Researcher: The target is ribosomal silencing factor RsfS from Planctomycetaceae, with this sequence: MQTTNGDTEISQPEMDHSREEQLRESRKNAIRCARVADEYKCKDVVVLDMSTVTPIVDFFVLGTGITPRQMRAAADESDRVLEQTGNGRIGMEGRDSNVWVLNDYGDIVLHLFSSEAREMYNLEGLWADAKLVDWKTEEAE

The starting minibinder is: MNELKKRIRKNIRKKTRNVIFLMEKSDDDDDDDDSSEYWKKEAKEAIEELKAMMKELEEELEKEEQ

In silico complex, binder last:
């Protein structure tokens, strides 16, 4: 938490298609995060399209990990992949946690939970309102 | 308005940190079952507070974007 709020960039509003392109790119990045989590053997990997549910975030990527080492490794690889697209992490919680690792990429938030923590968090409300993204078959292109 | 959204994100992350701490207390116990159940209850309450805070901040953000 050493980041200052010194960014006073003057807004350059673009047409609504700029927002659509941003959302399209964020969707691709969310899919990339999900595939990373799957490659690292996280279970029950899900991508939720939150863009019409809340103004706070566009996508949640969820996964269940078995060990803290596995979750940290998946989160670190997600960081690397998204940094290559210019969407590096802007916040994180639970870096060394055995229950819940959160990486905040701005428009995308990655959540990796132990199975017990995932049950306790209970995402039914978020899931009911959000659309599922078919991250296994949808093109990231 | 971007400043309001940044503040909202930071607040959400701070509450999430507290939830994680409580979850870890319930999972990491030198203590018996009673202590574990106490911390689980605290974590569940904190989760509900986080959800309620998220809804309140959504309303605040939408009001500013009127």
């Amino acid at each position: 938490m050493q980041t200052t709020n010194g960014d006073t960039e003057i807004s350059q509003p673009e047409m609504d298609h700029s927002r659509e392109e941003q959302l399209r790119e964020s969707r691709k990045n969310a899919i990339r995060c999900a595939r990373v989590a799957d490659e690292y053997k996280c279970k029950d990997v899900v991508v939720l399209d939150m863009s019409t549910v809340t103004p706070i975030v566009d996508f949640f990527v969820l996964g269940t990990g078995i060990t803290p080492r596995q979750m940290r490794a998946a989160a670190d690889e997600s960081d690397r992949v998204l940094e290559q697209t210019g969407n590096g992490r802007i916040g994180m919680e639970g870096r060394d946690s055995n229950v819940w690792v959160l990486n905040d990429y701005g428009d995308i938030v990655l959540h990796l939970f132990s199975s017990e923590a995932r049950e306790m968090y209970n995402l039914e409300g978020l899931w009911a309102d959000a659309k599922l993204v078919d991250w296994k078959t949808e093109e990231a292109e | 308005m971007n400043e309001l959204k940044k503040r909202i994100r930071k607040n959400i992350r701070k509450k999430t940190r507290n939830v994680i701490f409580l979850m870890e207390k319930s999972d990491d116990d030198d203590d018996d079952d009673d202590s574990s159940e106490y911390w689980k209850k605290e974590a569940k309450e904190a989760i509900e507070e986080l959800k309620a805070m998220m809804k309140e901040l959504e309303e605040e953000l939408e009001k500013e974007e009127q």

Modeller: Every structure and binding outcome here is computed, and nothing has been measured.

Researcher: What do Glu24Arg, Lys51Arg and Met54Phe do to the binder?

Modeller: They are predicted to be deleterious. In the parent sequence, Glu24 on the binder's first helix hydrogen-bonds to target Ser97, while Lys51 and Met54 on the second graze target Tyr121 and Ile56, respectively. Reversing the charge at 24 may disturb that bond, but the variant cannot be placed reliably on the target.

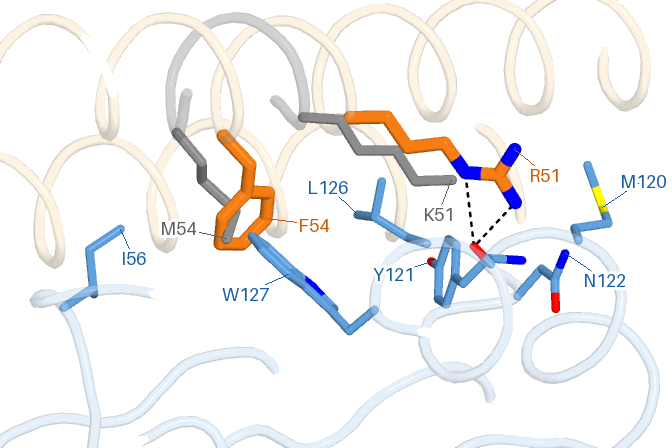
Lys51Arg and Met54Phe near target Ile56, Tyr121 and Trp127, with old side chains gray, new ones orange and target residues blue. Dashes in these pictures mark polar contacts in a single prediction; some don't hold up in repeat predictions, and the text doesn't count them.

Researcher: How about Ile20Gln, Asp27Asn and Leu61Phe?

Modeller: That set is predicted to be deleterious, and its binding mode is uncertain. Binder Ile20 rests against the target's strand residues Glu93 and Trp100, where a polar glutamine may fit less well. Asp27 hydrogen-bonds to target Asn98, and Leu61 lies against target Pro55, so either could also be involved.

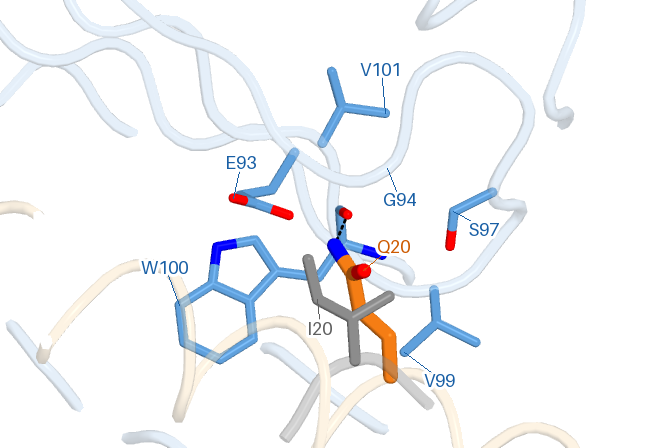
Ile20Gln beside target Glu93 and Trp100.

Researcher: And Arg17Ser, Glu24Gln and Leu50Ile?

Modeller: The predicted effect is deleterious, with no dependable arrangement of the complex. Serine cannot replace the salt bridge from binder Arg17 to target Glu93. Glutamine removes the charge beside target Ser97, while binder Leu50 only brushes target Trp100 and Tyr121 to begin with.

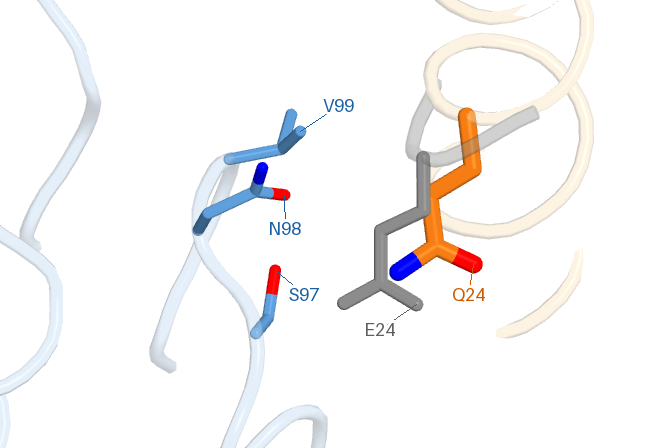
Glu24Gln beside target Ser97, Asn98 and Val99.

Researcher: What happens with Leu50Ala, Lys51Ala and Leu61Ile, all on the second helix?

Modeller: This variant is predicted to be deleterious, and its position on the target is unresolved. The alanines shorten side chains that just reach target Tyr121, and isoleucine reshapes the one against target Pro55. Even light contacts may help seat this helix.

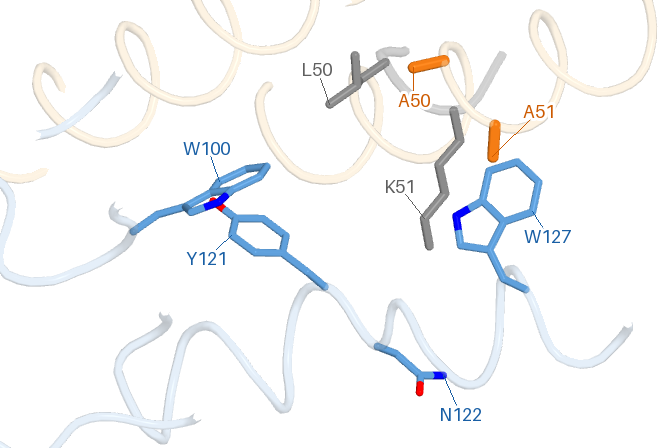
Lys51Ala and Leu50Ala near target Trp100 and Tyr121.

Researcher: What about Glu3Lys, Arg9Tyr and Lys44Glu?

Modeller: Together they are predicted to be strongly deleterious, leaving no trustworthy docking. Binder Arg9, on the first helix, forms a salt bridge with target Asp104 and hydrogen-bonds to the backbone of target Ile56 and Gly106. Tyrosine cannot reproduce that network, making it the likeliest cause. Binder Lys44 touches target Met120, and Glu3 has no lasting partner.

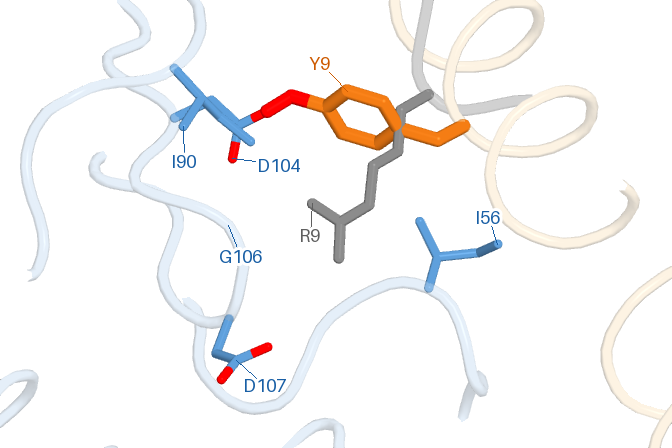
Arg9Tyr among target Ile56, Asp104 and Gly106.

Researcher: How do Met23Glu, Lys40Val and Leu50Ile fare?

Modeller: They are predicted to be deleterious, with the binder's placement in doubt. Its Met23 nestles among target Val99, Trp100, Ala117 and Met120, a nonpolar patch where a charge is probably costly. Valine at 40 may also fall short of Met120, which the lysine reaches, and the light contacts of Leu50 could shift.

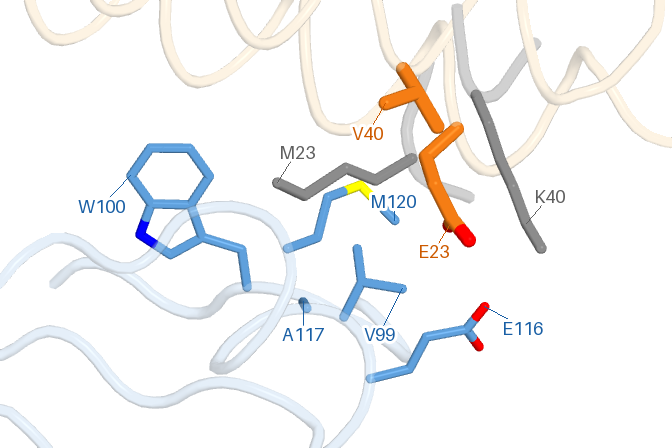
Met23Glu and Lys40Val near target Val99, Trp100 and Met120.

Researcher: What is predicted for Ile8Trp with Ile20Leu?

Modeller: A strongly deleterious effect, without a credible bound structure. Binder Ile8 sits against Ile56 in a target loop, where tryptophan may be too bulky. Leucine at 20 stays nonpolar but presents a different shape to target Trp100. Either could be responsible.

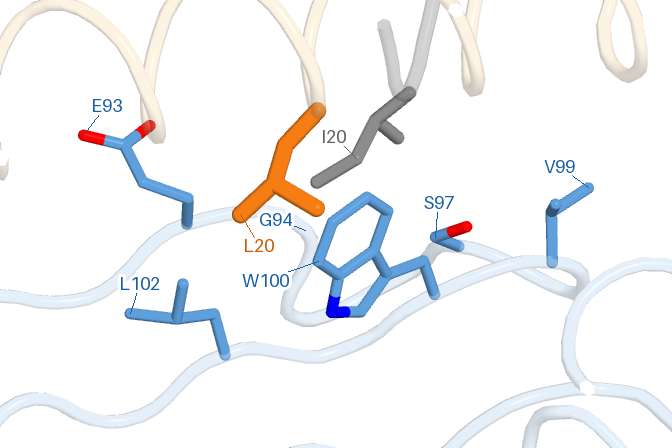
Ile20Leu near target Glu93 and Trp100.

Researcher: And Ile12Val, Arg13Met and Lys44Glu?

Modeller: These are predicted to be neutral, so the parent sequence stays. Binder Val12 scarcely reaches target Ile56, and Glu44 lets go of target Met120. Met13 gives up arginine's salt bridge with target Asp104 but settles against target Met92 and Leu102, which may compensate. Elsewhere, binder Lys5 and Leu50 gain packing, while Glu58 loses its hydrogen bond to target Thr54.

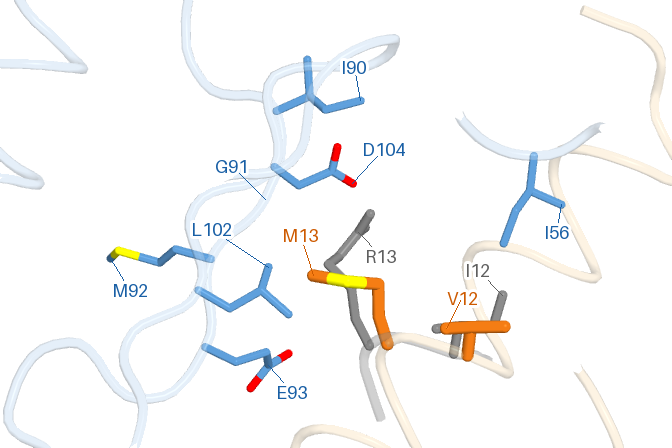
Arg13Met and Ile12Val near target Ile56, Met92, Leu102 and Asp104.

Researcher: What comes of Arg17Val with Lys40Met?

Modeller: The pair is predicted to be strongly deleterious, and no clear binding mode emerges. Valine cannot form the binder's salt bridge to target Glu93 and favors helices less than arginine. Methionine also removes a positive charge from the binder near target Met120.

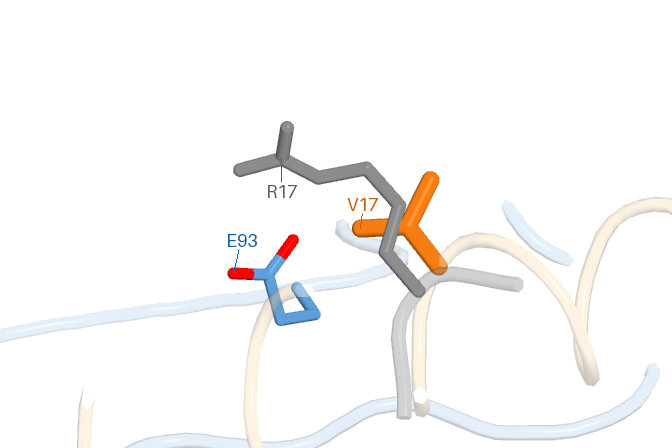
Arg17Val opposite target Glu93.

Researcher: What does Arg17Tyr do alone?

Modeller: It is predicted to be deleterious, with the docking left uncertain. This isolates binder position 17, and together with the serine and valine variants it suggests that target Glu93 needs a positively charged partner there.

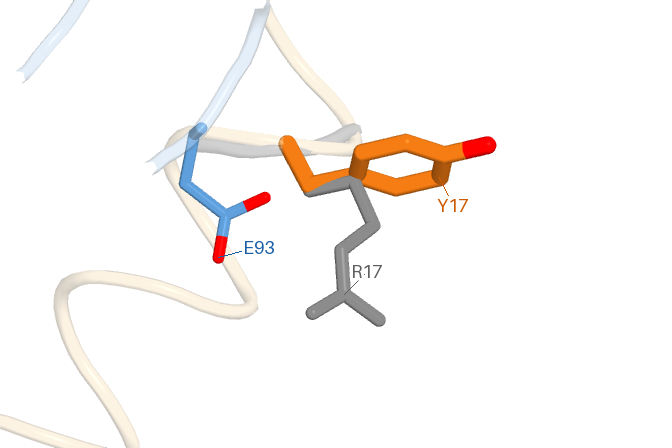
Arg17Tyr opposite target Glu93.

Researcher: And Glu24Pro?

Modeller: Proline is predicted to be strongly deleterious and yields no reliable complex. Its side chain cannot hydrogen-bond to target Ser97 as glutamate does, and it probably distorts the end of the binder's first helix.

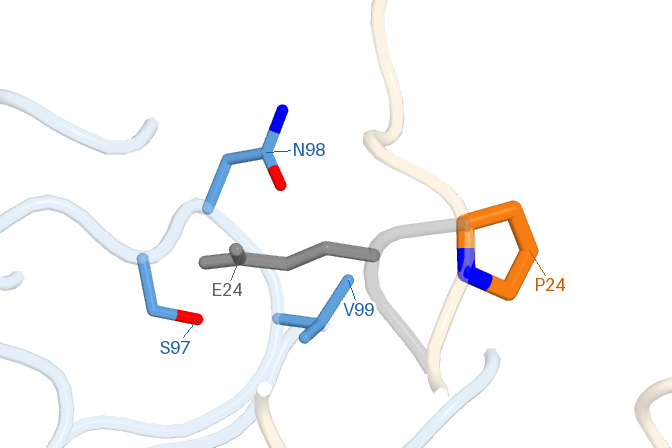
Glu24Pro beside target Ser97 and Val99.

Researcher: How about Glu24Trp, Lys40Leu and Glu62Asp?

Modeller: The prediction is strongly deleterious, with no convincing placement. Tryptophan puts a large ring where the binder's carboxylate meets target Ser97, and leucine replaces the lysine against target Met120. Binder Glu62 has no consistent contact in this parent sequence, so the other two are likelier causes.

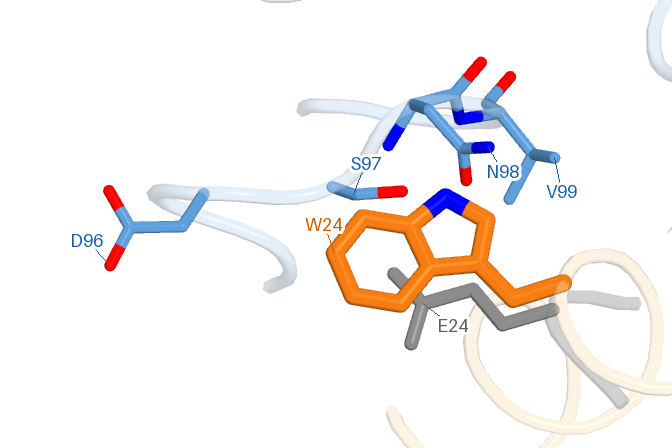
Glu24Trp laid onto the parent sequence's pose, beside target Ser97, Asn98 and Val99.

Researcher: What does Met54Glu do?

Modeller: It is predicted to be strongly beneficial, and the variant becomes the parent sequence. Methionine only skims target Ile56, whereas glutamate hydrogen-bonds to Tyr121 on a target helix. Binder Leu50 and Lys51 now press against that tyrosine too, and Leu61 reaches target Ile56. The new bond plausibly seats the second helix, something the earlier phenylalanine side chain could not offer.

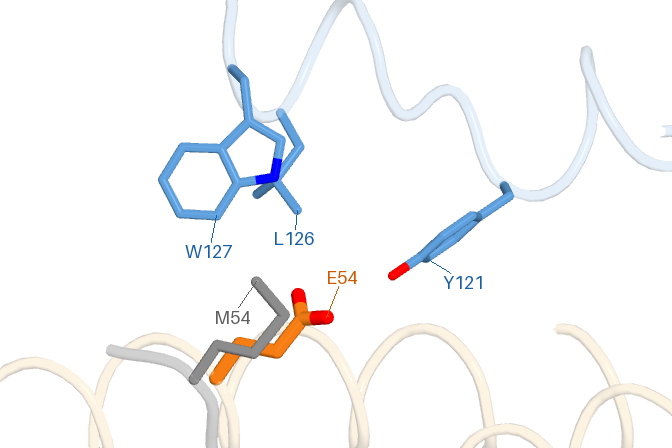
Met54Glu near target Tyr121, Leu126 and Trp127.

Researcher: What about Thr16Val with Glu58Thr?

Modeller: They are predicted to be beneficial, and both are carried forward. Binder Val16 keeps threonine's contacts with target Trp100 and Leu102 and adds Glu93; a methyl probably suits that largely nonpolar surface better than a hydroxyl. Binder Thr58 gives up glutamate's contacts with target Ile56 and Trp127 but hydrogen-bonds to Thr54. Their separate contributions are unknown.

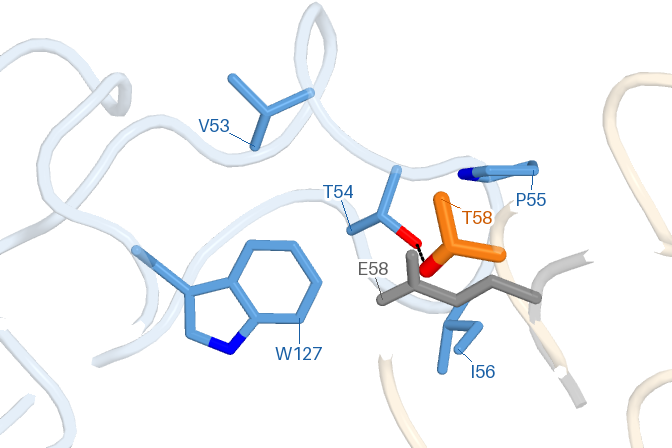
Glu58Thr beside target Thr54, Ile56 and Trp127.

Researcher: And Val19Thr, Asp27Ile and Glu62Tyr?

Modeller: This combination is predicted to be strongly deleterious. Binder Thr19 keeps little of valine's contact with target Trp100. Ile27 touches target Glu116 without aspartate's like-charge repulsion, but the binder shifts, its Met23 leaves target Met120, and its Lys40 loses a salt bridge to Glu116. Tyr62 finds no stable partner, whereas glutamate now lies against target Pro55 in the parent sequence.

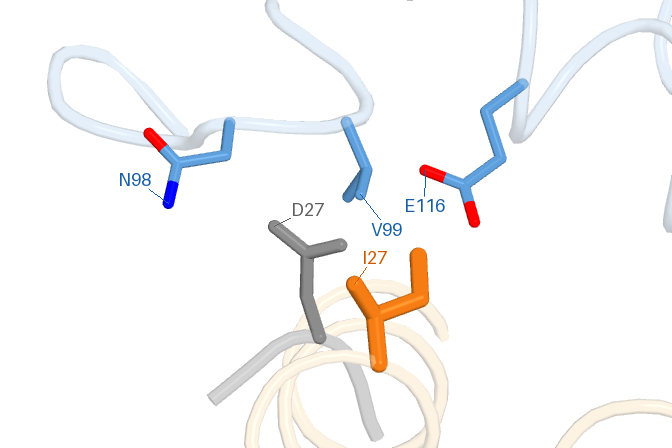
Asp27Ile near target Asn98, Val99 and Glu116.

Researcher: What about Lys6Asn, Glu24Asp and Glu62Tyr?

Modeller: These are predicted to be beneficial and give a new parent sequence. Binder Asp24 keeps the charge and the bond to target Ser97, trading contact with Val99 for a hydrogen bond to the Asn98 backbone. Tyr62 now covers target Val53, Thr54 and Pro55 and hydrogen-bonds to the Thr54 backbone, so its fit seems to depend on the accompanying substitutions. Asn6 just brushes target Ile90, where lysine has no regular contact.

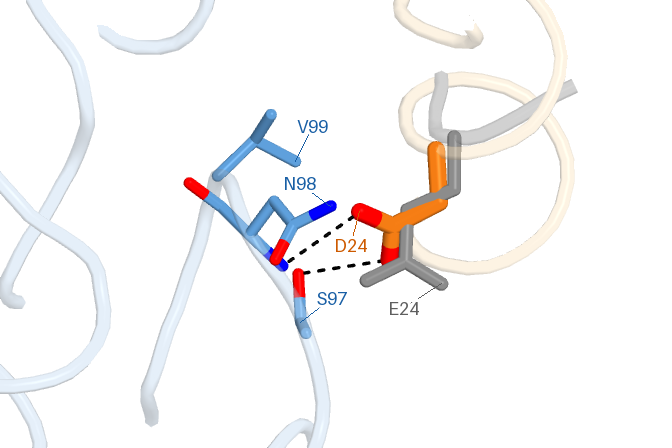
Glu24Asp beside target Ser97, Asn98 and Val99.

Researcher: How do Met23Phe and Tyr62Arg compare?

Modeller: They are predicted to be deleterious. Binder Phe23 retains target Val99, Ala117 and Met120 but loses Trp100, perhaps because a rigid ring adapts less well than methionine. Arg62 hydrogen-bonds to the backbone of target Val53 but gives up tyrosine's broad coverage of that loop.

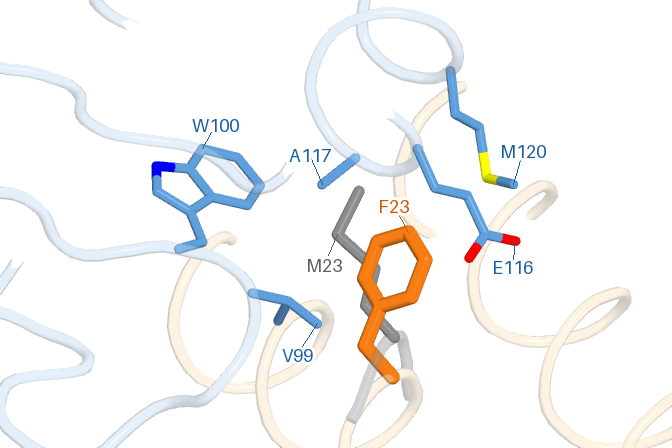
Met23Phe among target Val99, Trp100, Ala117 and Met120.

Researcher: And Asp30Arg, Glu59Asp and Glu65Met?

Modeller: The set is predicted to be beneficial and joins the parent sequence. Near the binder's C-terminus, Met65 lies against target Pro55, which glutamate hardly reaches, and a nonpolar chain suits that ring. Position 30, in the binder's connecting loop, and position 59, on its second helix, have no persistent target contact before or after, so contacts cannot explain any share they have.

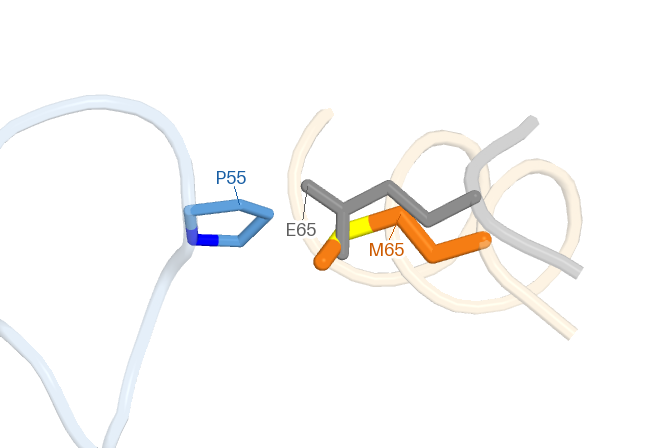
Glu65Met beside target Pro55.

Researcher: What do Arg13Asn, Leu50Trp and Glu54Val do?

Modeller: They are predicted to be strongly deleterious. Binder Asn13 hydrogen-bonds to target Asp104 but loses arginine's salt bridges to it and Glu93. Trp50 still meets target Tyr121, while Val54 touches target Trp127 and forfeits the hydrogen bond to Tyr121. Given the earlier results for Met54Glu and the Arg13Met variant, that lost bond is a leading suspect, though it is not isolated.

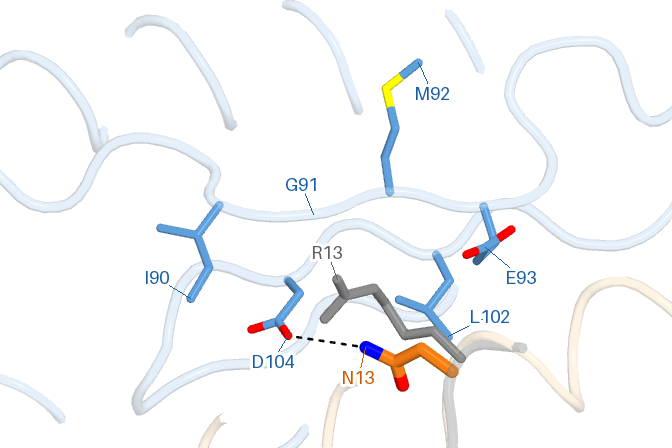
Arg13Asn near target Glu93, Leu102 and Asp104.

Researcher: Which sequence is best overall?

Modeller: The one carrying Lys6Asn, Thr16Val, Glu24Asp, Asp30Arg, Met54Glu, Glu58Thr, Glu59Asp, Glu62Tyr and Glu65Met. It is predicted to be far better than the start, with a confidently modelled interface: MNELKNRIRKNIRKKVRNVIFLMDKSDDDRDDDDSSEYWKKEAKEAIEELKAMEKELTDELYKEMQ

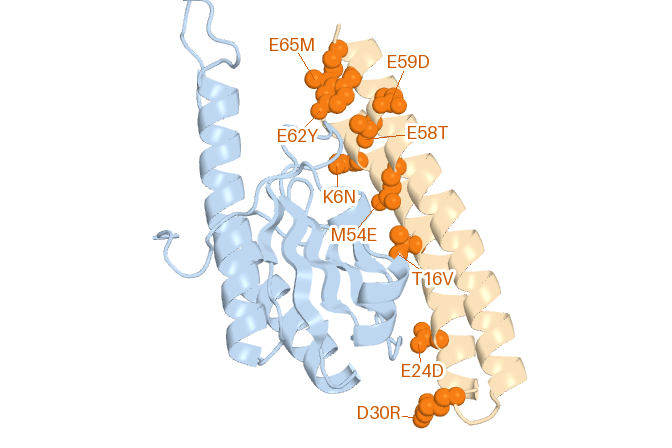
The final complex, with the target pale blue, the binder pale orange and side chains that differ from the start as orange spheres.

Researcher: What does this target want from a binder?

Modeller: On the binder's first helix, the predictions favor arginines at 9, 13 and 17 facing target Asp104 and Glu93, although methionine at 13 is tolerated in one combination. They favor aliphatic side chains at 8 and 12 against target Ile56 and at 16, 19 and 20 around Trp100, a flexible methionine at 23, and a short carboxylate at 24 for the Ser97 loop.

On the second helix, the clearest predicted gain is glutamate at 54, bonded to target Tyr121 and supported by binder Leu50 and Lys51. Binder Lys40 pairs with target Glu116, while Thr58, Leu61, Tyr62 and Met65 cover the target loop from Val53 to Pro55.

The predictions argue against proline at 24, removing the charge at 17, and nonpolar residues at 54. Less certainly, since those substitutions come in groups, they disfavor polar residues against the Trp100 patch and bulky rings at 8, 9, 23 or 24.